# Mutations at the interface of an antibody Fv and a host attachment protein

The target was a host attachment protein from Gammaproteobacteria, possibly a single domain of it: MSNQWIVVSDAARARLFSRDAEHKLTLVDTLKHNESEAHEGDLRTGGKGEIHDSGGSGQHQADPQTTTSEKHADIFAKQVTDRLKSGLNDDAFKELVIVADPSFLGRLRDHMDNPLRDTVRKTLDKNWAQHDQQQIEKQLDNQL

The starting Fv was: VH: QVQLQESGPGLVAPSQSLSITCTVSGFSLSDYAVNWVRQPPGKGLEWLGMIGTGGGALYNSALKSRLSISKDNSKSQVFLKMNSLHTDDTARYYCARDSKDSFGYWGQGTTLTVSS VL: DIVLTQSPASLSASVGETVTITCRASGNAGNFLAWYQQKQGKSPQLLVYSASKLADGVPSRFSGSGSGTQYSLKINSLQPEDFGSYYCQHLIFGFATFGGGTKLEIK

The predicted pose of the binder on its target:
Amino acid sequence: MSNQWIVVSDAARARLFSRDAEHKLTLVDTLKHNESEAHEGDLRTGGKGEIHDSGGSGQHQADPQTTTSEKHADIFAKQVTDRLKSGLNDDAFKELVIVADPSFLGRLRDHMDNPLRDTVRKTLDKNWAQHDQQQIEKQLDNQL
Amino acid sequence: QVQLQESGPGLVAPSQSLSITCTVSGFSLSDYAVNWVRQPPGKGLEWLGMIGTGGGALYNSALKSRLSISKDNSKSQVFLKMNSLHTDDTARYYCARDSKDSFGYWGQGTTLTVSS
Amino acid sequence: DIVLTQSPASLSASVGETVTITCRASGNAGNFLAWYQQKQGKSPQLLVYSASKLADGVPSRFSGSGSGTQYSLKINSLQPEDFGSYYCQHLIFGFATFGGGTKLEIK
């Protein structure tokens, strides 16, 4: 069992990996930001339960849309941090590495409590959200 | 060979805007974040903000409403803009390259005086 | 946000002495703490990163240590070129914060 989780995220999708002593990644979860009630309904029916893209959009009726993309990014950052907190409470990891661009890193930071922040061993200013798992695995060996 | 150099107006009146350019060489702005730091005369260092490799920017929360950081990768330039200047903004302004959660390379800085 | 408190604010010492400068963080700073030296009229220069790792070209008489909320920079056998100001820094998630500085003067 890995003591380290790797989060690779942008404002729309996050992948959570565990990393073992041989530096191999195993996908733990994938989170997507969902702006539609239809996606919430699908999640609530409990289909496969493998990906949840609803619930994090509880701010559907936010203020005027001058900052709509910022509000969605903030909602998704909270969704990601809630999932990480759940993992921490389950003792799923002791160390956390976060890979995201600075704007989303800042949103993640703002939603973390101190116990979760204390697990962060490294943050990487890289946009790997579109990289496949093998690319991420190789790049982490160069970065860690 | 890694170099950063700041250039700016030197003297600006209160309520005007500041624009400072950081020109870099020896590295690509697509590979390293760049940070802005200022130092008022006789005082300590104050972080202003940064621009990441992908162009996302972060700002000191106390100054965020007045700051804008942008860059042009093809020109190897990072831009700091500050609006609504006060005499308290008088300082030496530095840009610095970010790596390993620290600033290993700094420009020489450029002095801004805000005076009527 | 983590606040960094440096002590002492100023310090007088003689060449050959060993001095220690401290940096206290308002919360756990982990390994995200760096130290800088700034000589008068010059840009800051990195001394220590990741709490304890010396930057390239920094003499071994400098050492950084600490974890959690308490960090120190130690300078063994002070040399004339070591006088100046010292700053600690915390940097994570893209956000940086500096301590207030410590001025090291010749006695």
């Amino acid at each position: 069992m890995s003591n380290q989780w790797i989060v690779v995220s942008d404002a729309a999708r996050a992948r959570l990996f565990s990393r073992d002593a041989e530096h191999k990644l195993t996908l733990v979860d994938t989170l997507k930001h969902n702006e539609s009630e239809a996606h919430e309904g699908d999640l609530r029916t409990g289909g496969k339960g493998e990906i949840h893209d609803s619930g994090g959009s509880g701010q559907h009726q936010a203020d005027p849309q001058t900052t709509t993309s910022e509000k969605h990014a903030d909602i998704f950052a909270k969704q990601v941090t809630d999932r990480l907190k759940s993992g921490l409470n389950d003792d799923a990891f002791k160390e956390l590495v976060i890979v995201a661009d600075p704007s989303f890193l800042g949103r993640l930071r703002d939603h973390m409590d101190n116990p979760l922040r204390d697990t962060v061993r490294k943050t990487l200013d890289k946009n790997w959200a579109q990289h496949d798992q093998q690319q991420i695995e190789k790049q982490l060996d160069n970065q860690l | 060979q890694v170099q950063l150099q700041e250039s700016g107006p030197g003297l600006v009146a209160p309520s005007q805007s500041l624009s400072i350019t950081c020109t870099v060489s020896g590295f690509s702005l697509s590979d390293y974040a760049v940070n802005w730091v200022r130092q008022p005369p006789g005082k300590g260092l104050e972080w202003l903000g940064m621009i990441g490799t992908g162009g996302g920017a972060l700002y000191n929360s106390a100054l965020k409403s007045r700051l804008s950081i942008s860059k042009d990768n093809s020109k190897s330039q990072v831009f700091l803009k500050m609006n609504s200047l006060h005499t308290d903004d008088t300082a030496r302004y530095y840009c610095a390259r970010d790596s390993k959660d620290s600033f290993g390379y700094w420009g020489q800085g450029t002095t801004l005086t805000v005076s009527s | 946000d983590i606040v960094l408190t440096q002590s002492p604010a100023s310090l007088s010492a003689s060449v050959g002495e060993t001095v220690t400068i401290t940096c206290r963080a308002s919360g756990n700073a982990g390994n995200f703490l760096a130290w800088y030296q700034q000589k008068q009229g010059k840009s800051p220069q990195l001394l220590v990163y990741s709490a304890s790792k010396l930057a390239d070209g920094v003499p071994s008489r400098f050492s950084g240590s600490g974890s959690g909320t308490q960090y120190s920079l130690k300078i063994n056998s002070l040399q004339p070129e070591d006088f100046g100001s010292y700053y600690c820094q915390h940097l994570i998630f893209g956000f940086a914060t500096f301590g207030g500085g410590t001025k090291l003067e010749i006695k």

The site comprised a helix bearing Pro102, Ser103, Gly106 and Arg109, a second bearing Arg117 and Asp118, and nearby strands and loops, including Ile98 and Val120 to Lys126. Binder residues carry H: (heavy) or L: (light), and target residues have no prefix. Numbering is sequential along each chain.

All structures and binding effects here are a prediction model's plausible estimates, and none was measured. Each variant was built on the running best and compared with it.

## L:F93W

In CDR-L3, L:Phe93 nestled among Ile98, Leu105, Arg109, Met112, Val120 and Thr123, with a backbone hydrogen bond to Thr123. Tryptophan was predicted to bind worse. It kept those neighbours but lost the bond, suggesting that the larger ring fitted this mostly hydrophobic pocket awkwardly.

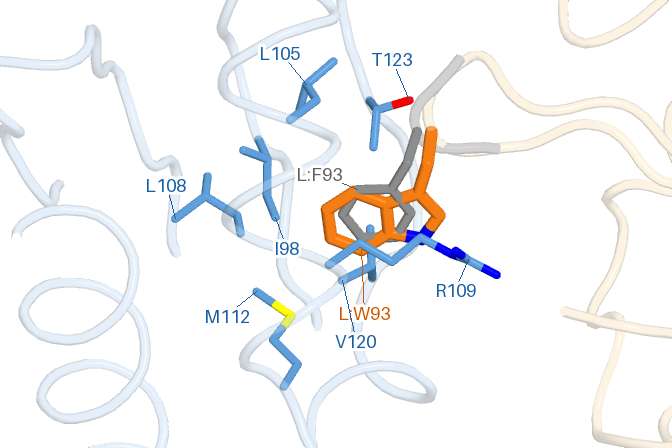
L:F93W among Ile98, Leu105, Met112 and Thr123, with the old side chain gray, the new one orange and target residues blue. Here and below, any dashes link polar atoms that lie close in one sampled model; a bond that most other predictions lack is treated as absent in the text.

## H:K100Q

H:Lys100 in CDR-H3 only grazed Lys122. The glutamine variant outperformed in silico and became the running best. H:Gln100 made no stable contact, and the salt bridge between H:Asp101 and Lys122 disappeared. The contacts did not explain the gain, although removing a positive charge near Lys122 may have eased repulsion.

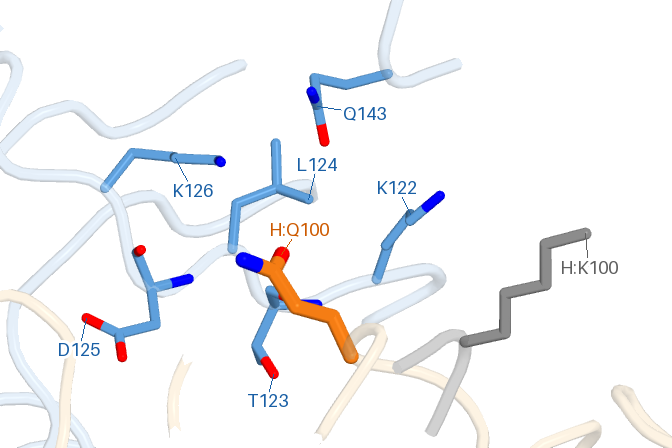
H:K100Q beside the target stretch from Lys122 to Lys126.

## L:F95Y

L:Phe95 in CDR-L3 rested against Arg109. Adding a hydroxyl was predicted to be harmful. Tyrosine still lay against Arg109, so the cause was unclear, though partly burying a polar group may have been costly.

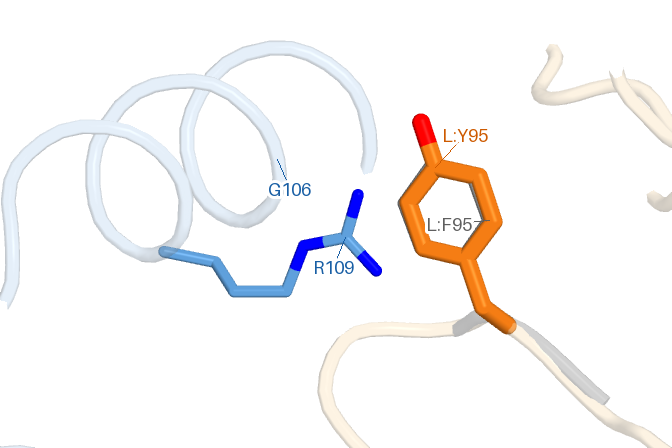
L:F95Y with Gly106 and Arg109.

## H:T53D + H:G56W + H:Q100I

In CDR-H2, H:Thr53 was hydrogen-bonded to Asp125 and H:Gly56 skimmed Pro102, while H:Gln100 had no lasting partner. The triple variant underperformed severely in silico and could not be placed reliably on the target. An aspartate facing Asp125 plausibly caused repulsion, but the three effects could not be separated.

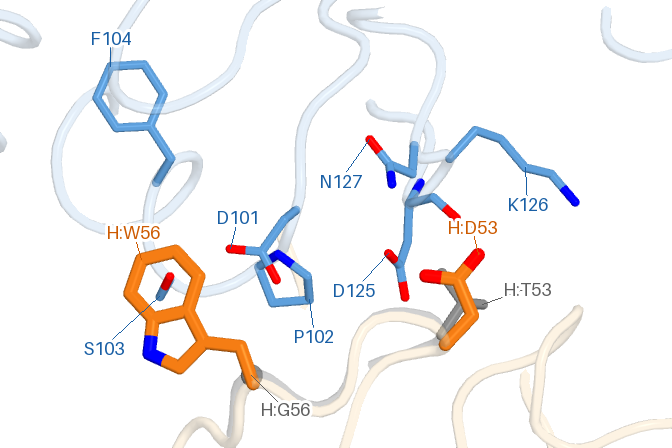
H:T53D + H:G56W laid onto the earlier pose, near Asp101, Pro102 and Asp125.

## L:I92F

In the running best, L:Ile92 of CDR-L3 leaned on Thr123. Phenylalanine was predicted to bind better and was carried forward. Its ring lay against Arg117 and Val120 instead, probably because a broad, flat face suited both the arginine and the nonpolar valine.

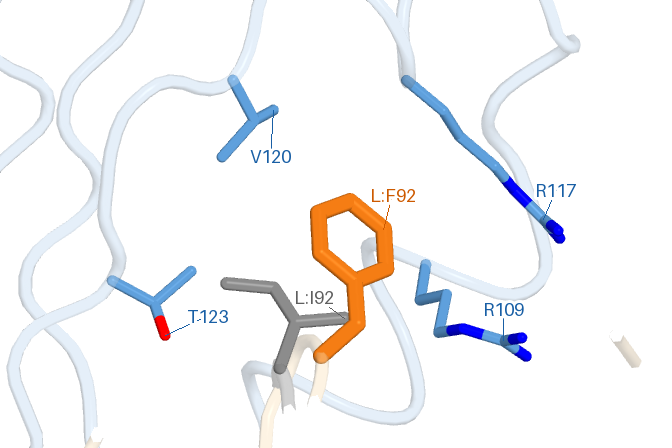
L:I92F with Arg109, Arg117, Val120 and Thr123.

## L:N28H

L:Asn28 in CDR-L1 touched Asp118 and hydrogen-bonded to it. Histidine underperformed in silico. It preserved the contact without the bond, suggesting that the amide was better placed to donate to the carboxylate.

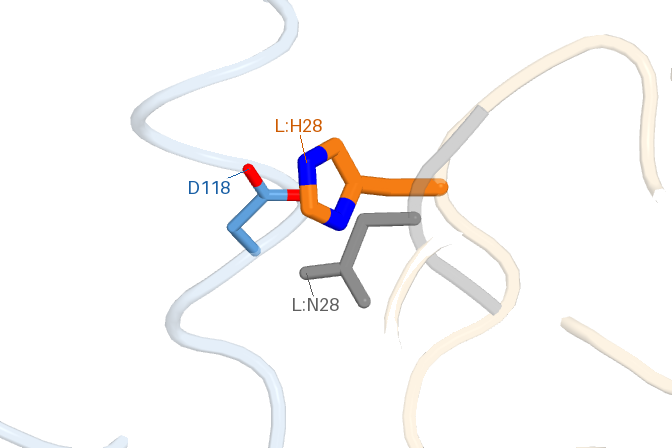
L:N28H beside Asp118.

## H:G56K

H:Gly56 lay at the fringe of Asp101, Pro102 and Ser103. A lysine here was predicted to weaken binding. It reached Asp101 and Ser103 but formed no salt bridge, so its long, charged chain may have been confined for little return.

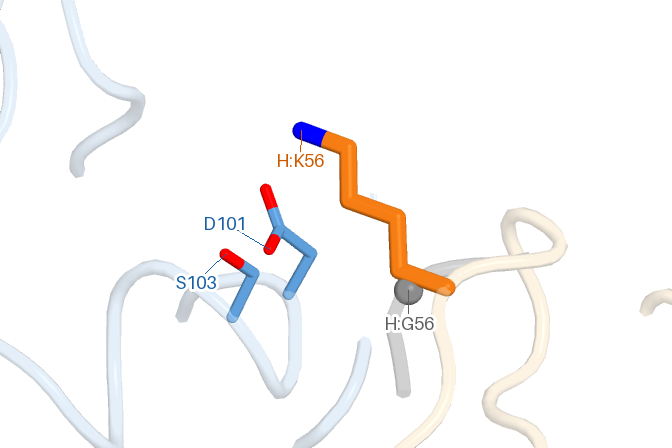
H:G56K with Asp101 and Ser103.

## H:G52E

H:Gly52 in CDR-H2 made only glancing contact with Pro102 and Asp125. Glutamate was predicted to be very harmful, and no reliable binding arrangement emerged. Crowding, repulsion from Asp125 or distortion of the loop could each have contributed.

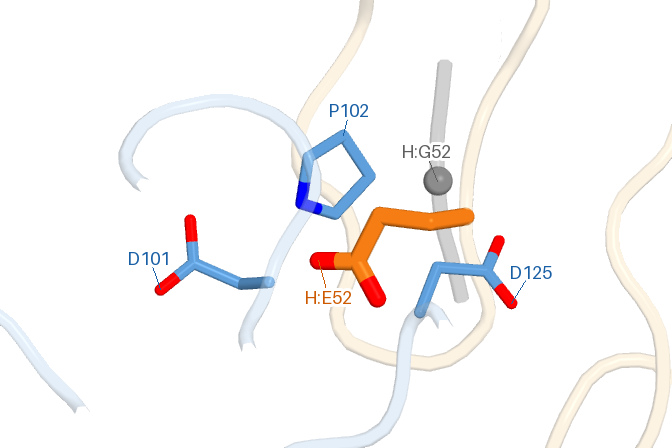
H:G52E near Asp101, Pro102 and Asp125.

## H:A57G + L:F92V + L:F95Y

H:Ala57 in CDR-H2 brushed Ser103, L:Phe92 covered Arg117 and Val120, and L:Phe95 met Gly106 and Arg109. The combination was predicted to bind worse. H:Gly57 had no stable contact, L:Val92 merely grazed Thr123, and L:Tyr95 retained only Arg109. The lost packing apparently outweighed a regained backbone hydrogen bond between L:Phe93 and Thr123.

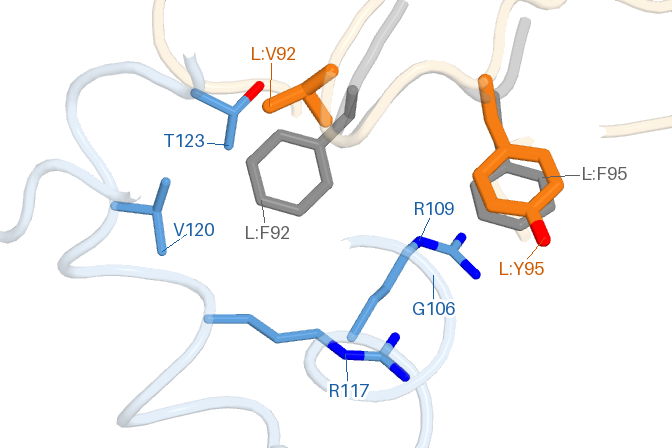
L:F92V + L:F95Y with Gly106, Arg109, Arg117 and Val120.

## L:F92M

Methionine replaced the L:Phe92 ring that lay on Arg117 and Val120. This variant underperformed in silico. L:Met92 held only Val120, and L:Phe95 lost Gly106, suggesting that a flexible hydrophobic chain could not stand in for the ring.

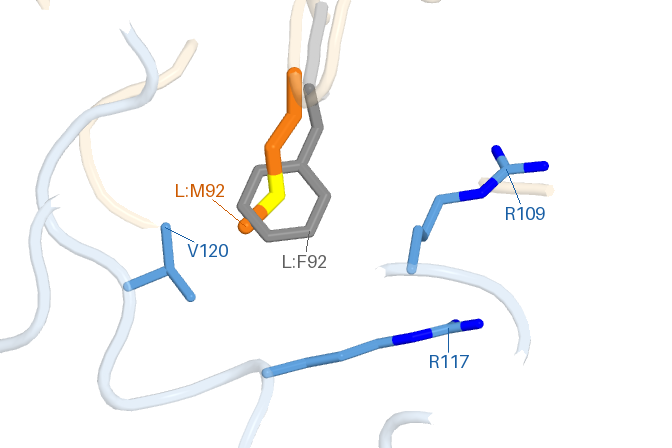
L:F92M with Arg109, Arg117 and Val120.

## H:L58F

H:Leu58 in CDR-H2 sat against Pro102. Phenylalanine was predicted to bind much worse. It kept Pro102 and reached Gly106, which L:Phe95 gave up, while new hydrogen bonds joined H:Asp31 to Lys126 and H:Gln100 to Asp125. These contacts did not account for so large a penalty, though the ring may have crowded the helix.

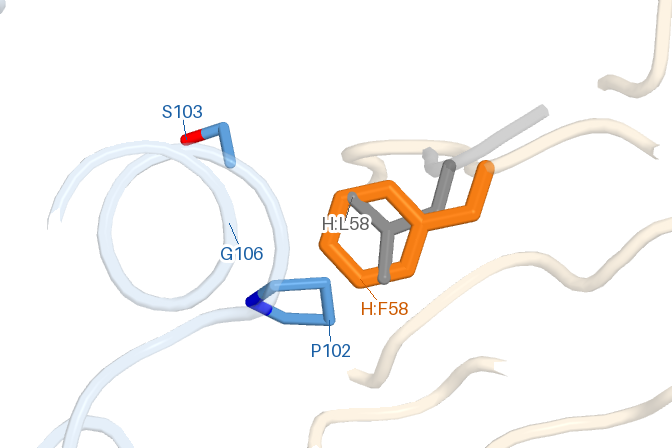
H:L58F with Pro102, Ser103 and Gly106.

## H:T53W

H:Thr53 gripped Asp125 through backbone and side-chain hydrogen bonds. Tryptophan underperformed by a wide margin in silico. It spread over Asp101, Pro102 and Asp125 to Asn127, bonding to Asp101 and the Asp125 backbone but no longer to that residue's carboxylate. The binder shifted, moving H:Leu58 off Pro102 and bringing H:Asp98 near the like-charged Asp125. The bulky ring had probably dislodged a polar anchor.

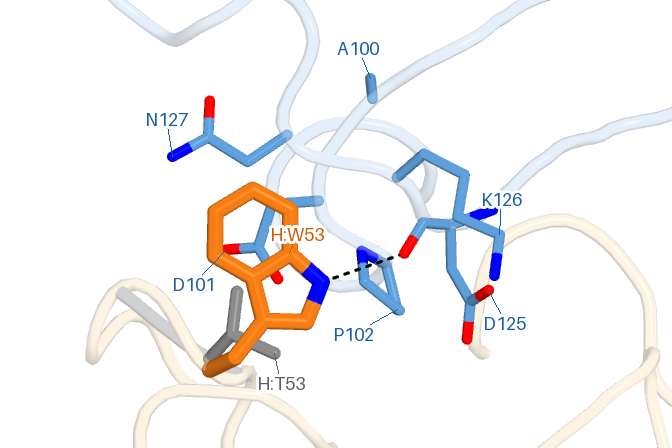
H:T53W near Asp101, Pro102 and Asp125, with the old binder laid onto the new pose.

## H:D31E

H:Asp31 in CDR-H1 scarcely reached Lys126. Lengthening it was predicted to be harmless but no help, and the running best stood. Glutamate's contact was equally marginal, as might be expected when charge is conserved at the rim of an interface.

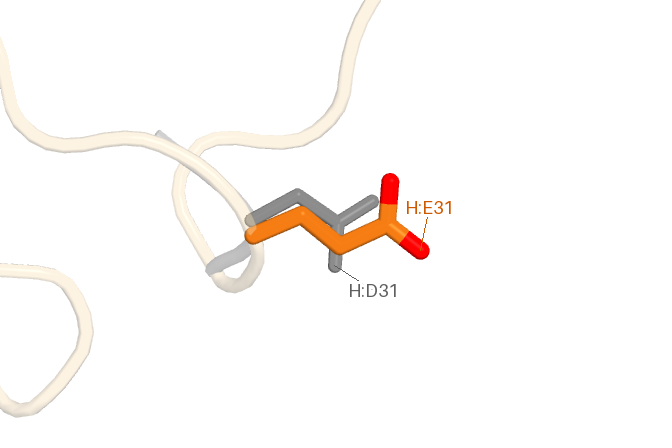
H:D31E, with no target residue close enough to be drawn.

## H:G56S + H:A57T + H:L58I

H:Gly56 skirted Asp101 to Ser103, H:Ala57 brushed Ser103, and H:Leu58 rested on Pro102. Together the mutations were predicted to be helpful, and all three entered the running best. H:Ser56 lay against Ser103 and hydrogen-bonded to its backbone and to Asp101. H:Thr57 and H:Ile58 kept their predecessors' contacts, and H:Gln100 gained a bond to the Asp125 backbone. The serine's bonds offered a plausible explanation, although none of the three mutations was tested alone.

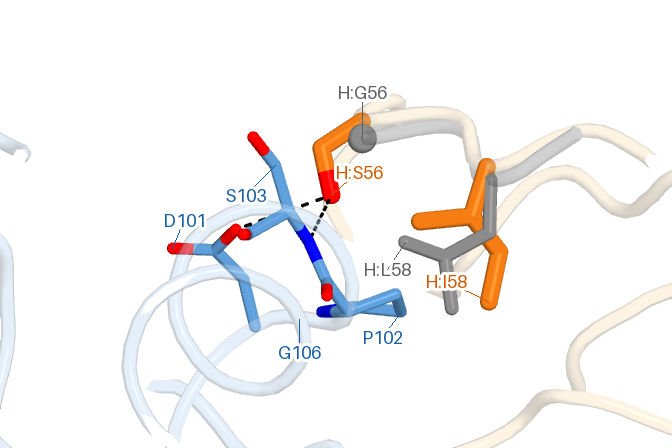
H:G56S + H:L58I with Asp101, Pro102, Ser103 and Gly106.

## H:S56H + L:F32S + L:F93H

H:Ser56 bridged Asp101 and Ser103, L:Phe32 in CDR-L1 lay on Arg121, and L:Phe93 filled the hydrophobic pocket. Replacing all three was predicted to be highly damaging and left no credible model of the complex. Putting polar residues in place of two phenyl rings while enlarging the serine probably disturbed both chains' hold.

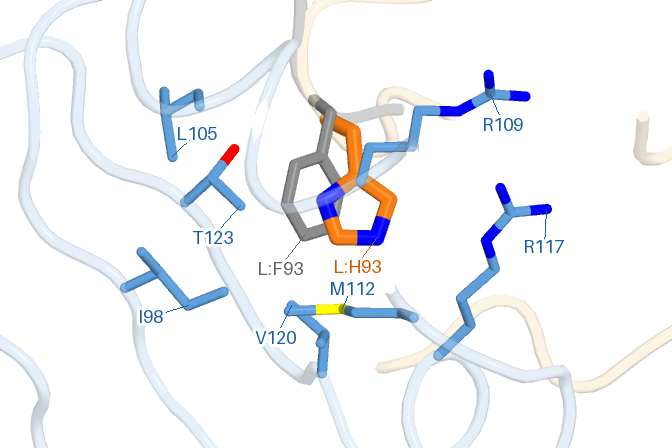
L:F93H among Ile98, Leu105, Met112 and Val120.

## H:A33Y + L:F32G + L:F93W

H:Ala33 in CDR-H1 just reached Asp125, while L:Phe32 contacted Arg121 and L:Phe93 occupied its pocket. The variant was predicted to bind far worse, and its placement was uncertain. L:F93W had already been unfavourable alone; added bulk near Asp125 and loss of the ring on Arg121 may have compounded the effect.

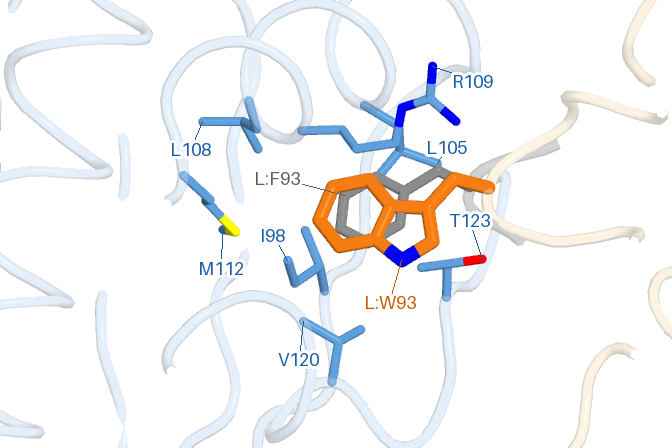
L:F93W among Ile98, Leu105, Leu108, Met112 and Val120.

## H:S56N

Asparagine replaced H:Ser56, the hydrogen-bond partner of Asp101 and the Ser103 backbone. It underperformed greatly in silico. H:Asn56 touched both residues and still bonded to Asp101, and L:Phe92 gained contact with Arg109, but the Ser103 bond was gone. A short hydroxyl side chain seemed better shaped to satisfy both partners.

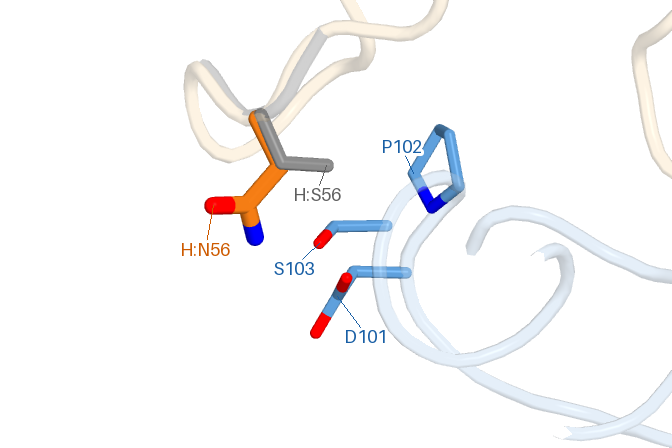
H:S56N with Asp101, Pro102 and Ser103.

## H:G56S + H:A57T + H:L58I + H:K100Q + L:I92F

The overall best design carried these five mutations. It had a confidently modelled interface and was predicted to bind far better than the starting Fv.

Its sequence was: VH: QVQLQESGPGLVAPSQSLSITCTVSGFSLSDYAVNWVRQPPGKGLEWLGMIGTGGSTIYNSALKSRLSISKDNSKSQVFLKMNSLHTDDTARYYCARDSQDSFGYWGQGTTLTVSS VL: DIVLTQSPASLSASVGETVTITCRASGNAGNFLAWYQQKQGKSPQLLVYSASKLADGVPSRFSGSGSGTQYSLKINSLQPEDFGSYYCQHLFFGFATFGGGTKLEIK

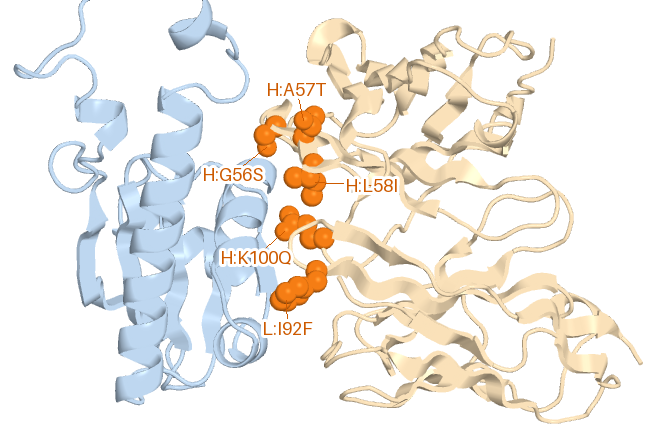
The whole final complex, with the target pale blue, the binder pale orange and side chains that differ from the start as orange spheres.

On the light chain, the predictions favoured three phenylalanines in CDR-L3: L:Phe92 on Arg117 and Val120, L:Phe93 in the pocket lined by Ile98, Leu105 and Met112, and L:Phe95 over Gly106 and Arg109. Around them, L:Asn28 supplied an amide for Asp118, L:Phe32 rested on Arg121, and L:Asp1 formed a salt bridge with Arg109.

On the heavy chain, they favoured small hydroxyl residues facing the target's aspartates, with H:Thr53 at Asp125 and H:Ser56 between Asp101 and Ser103. The nonaromatic, hydrophobic H:Met50 and H:Ile58 covered Pro102, and neutral H:Gln100 was preferred to lysine.

The predictions argued against bulky or charged replacements at H:52, H:53 and H:56, and even against asparagine at H:56. They likewise disfavoured phenylalanine at H:58, histidine at L:28, loss of the ring at L:92, tryptophan at L:93 and tyrosine at L:95. Side chains that fitted closely appeared to matter more than side chains that simply touched more of the target.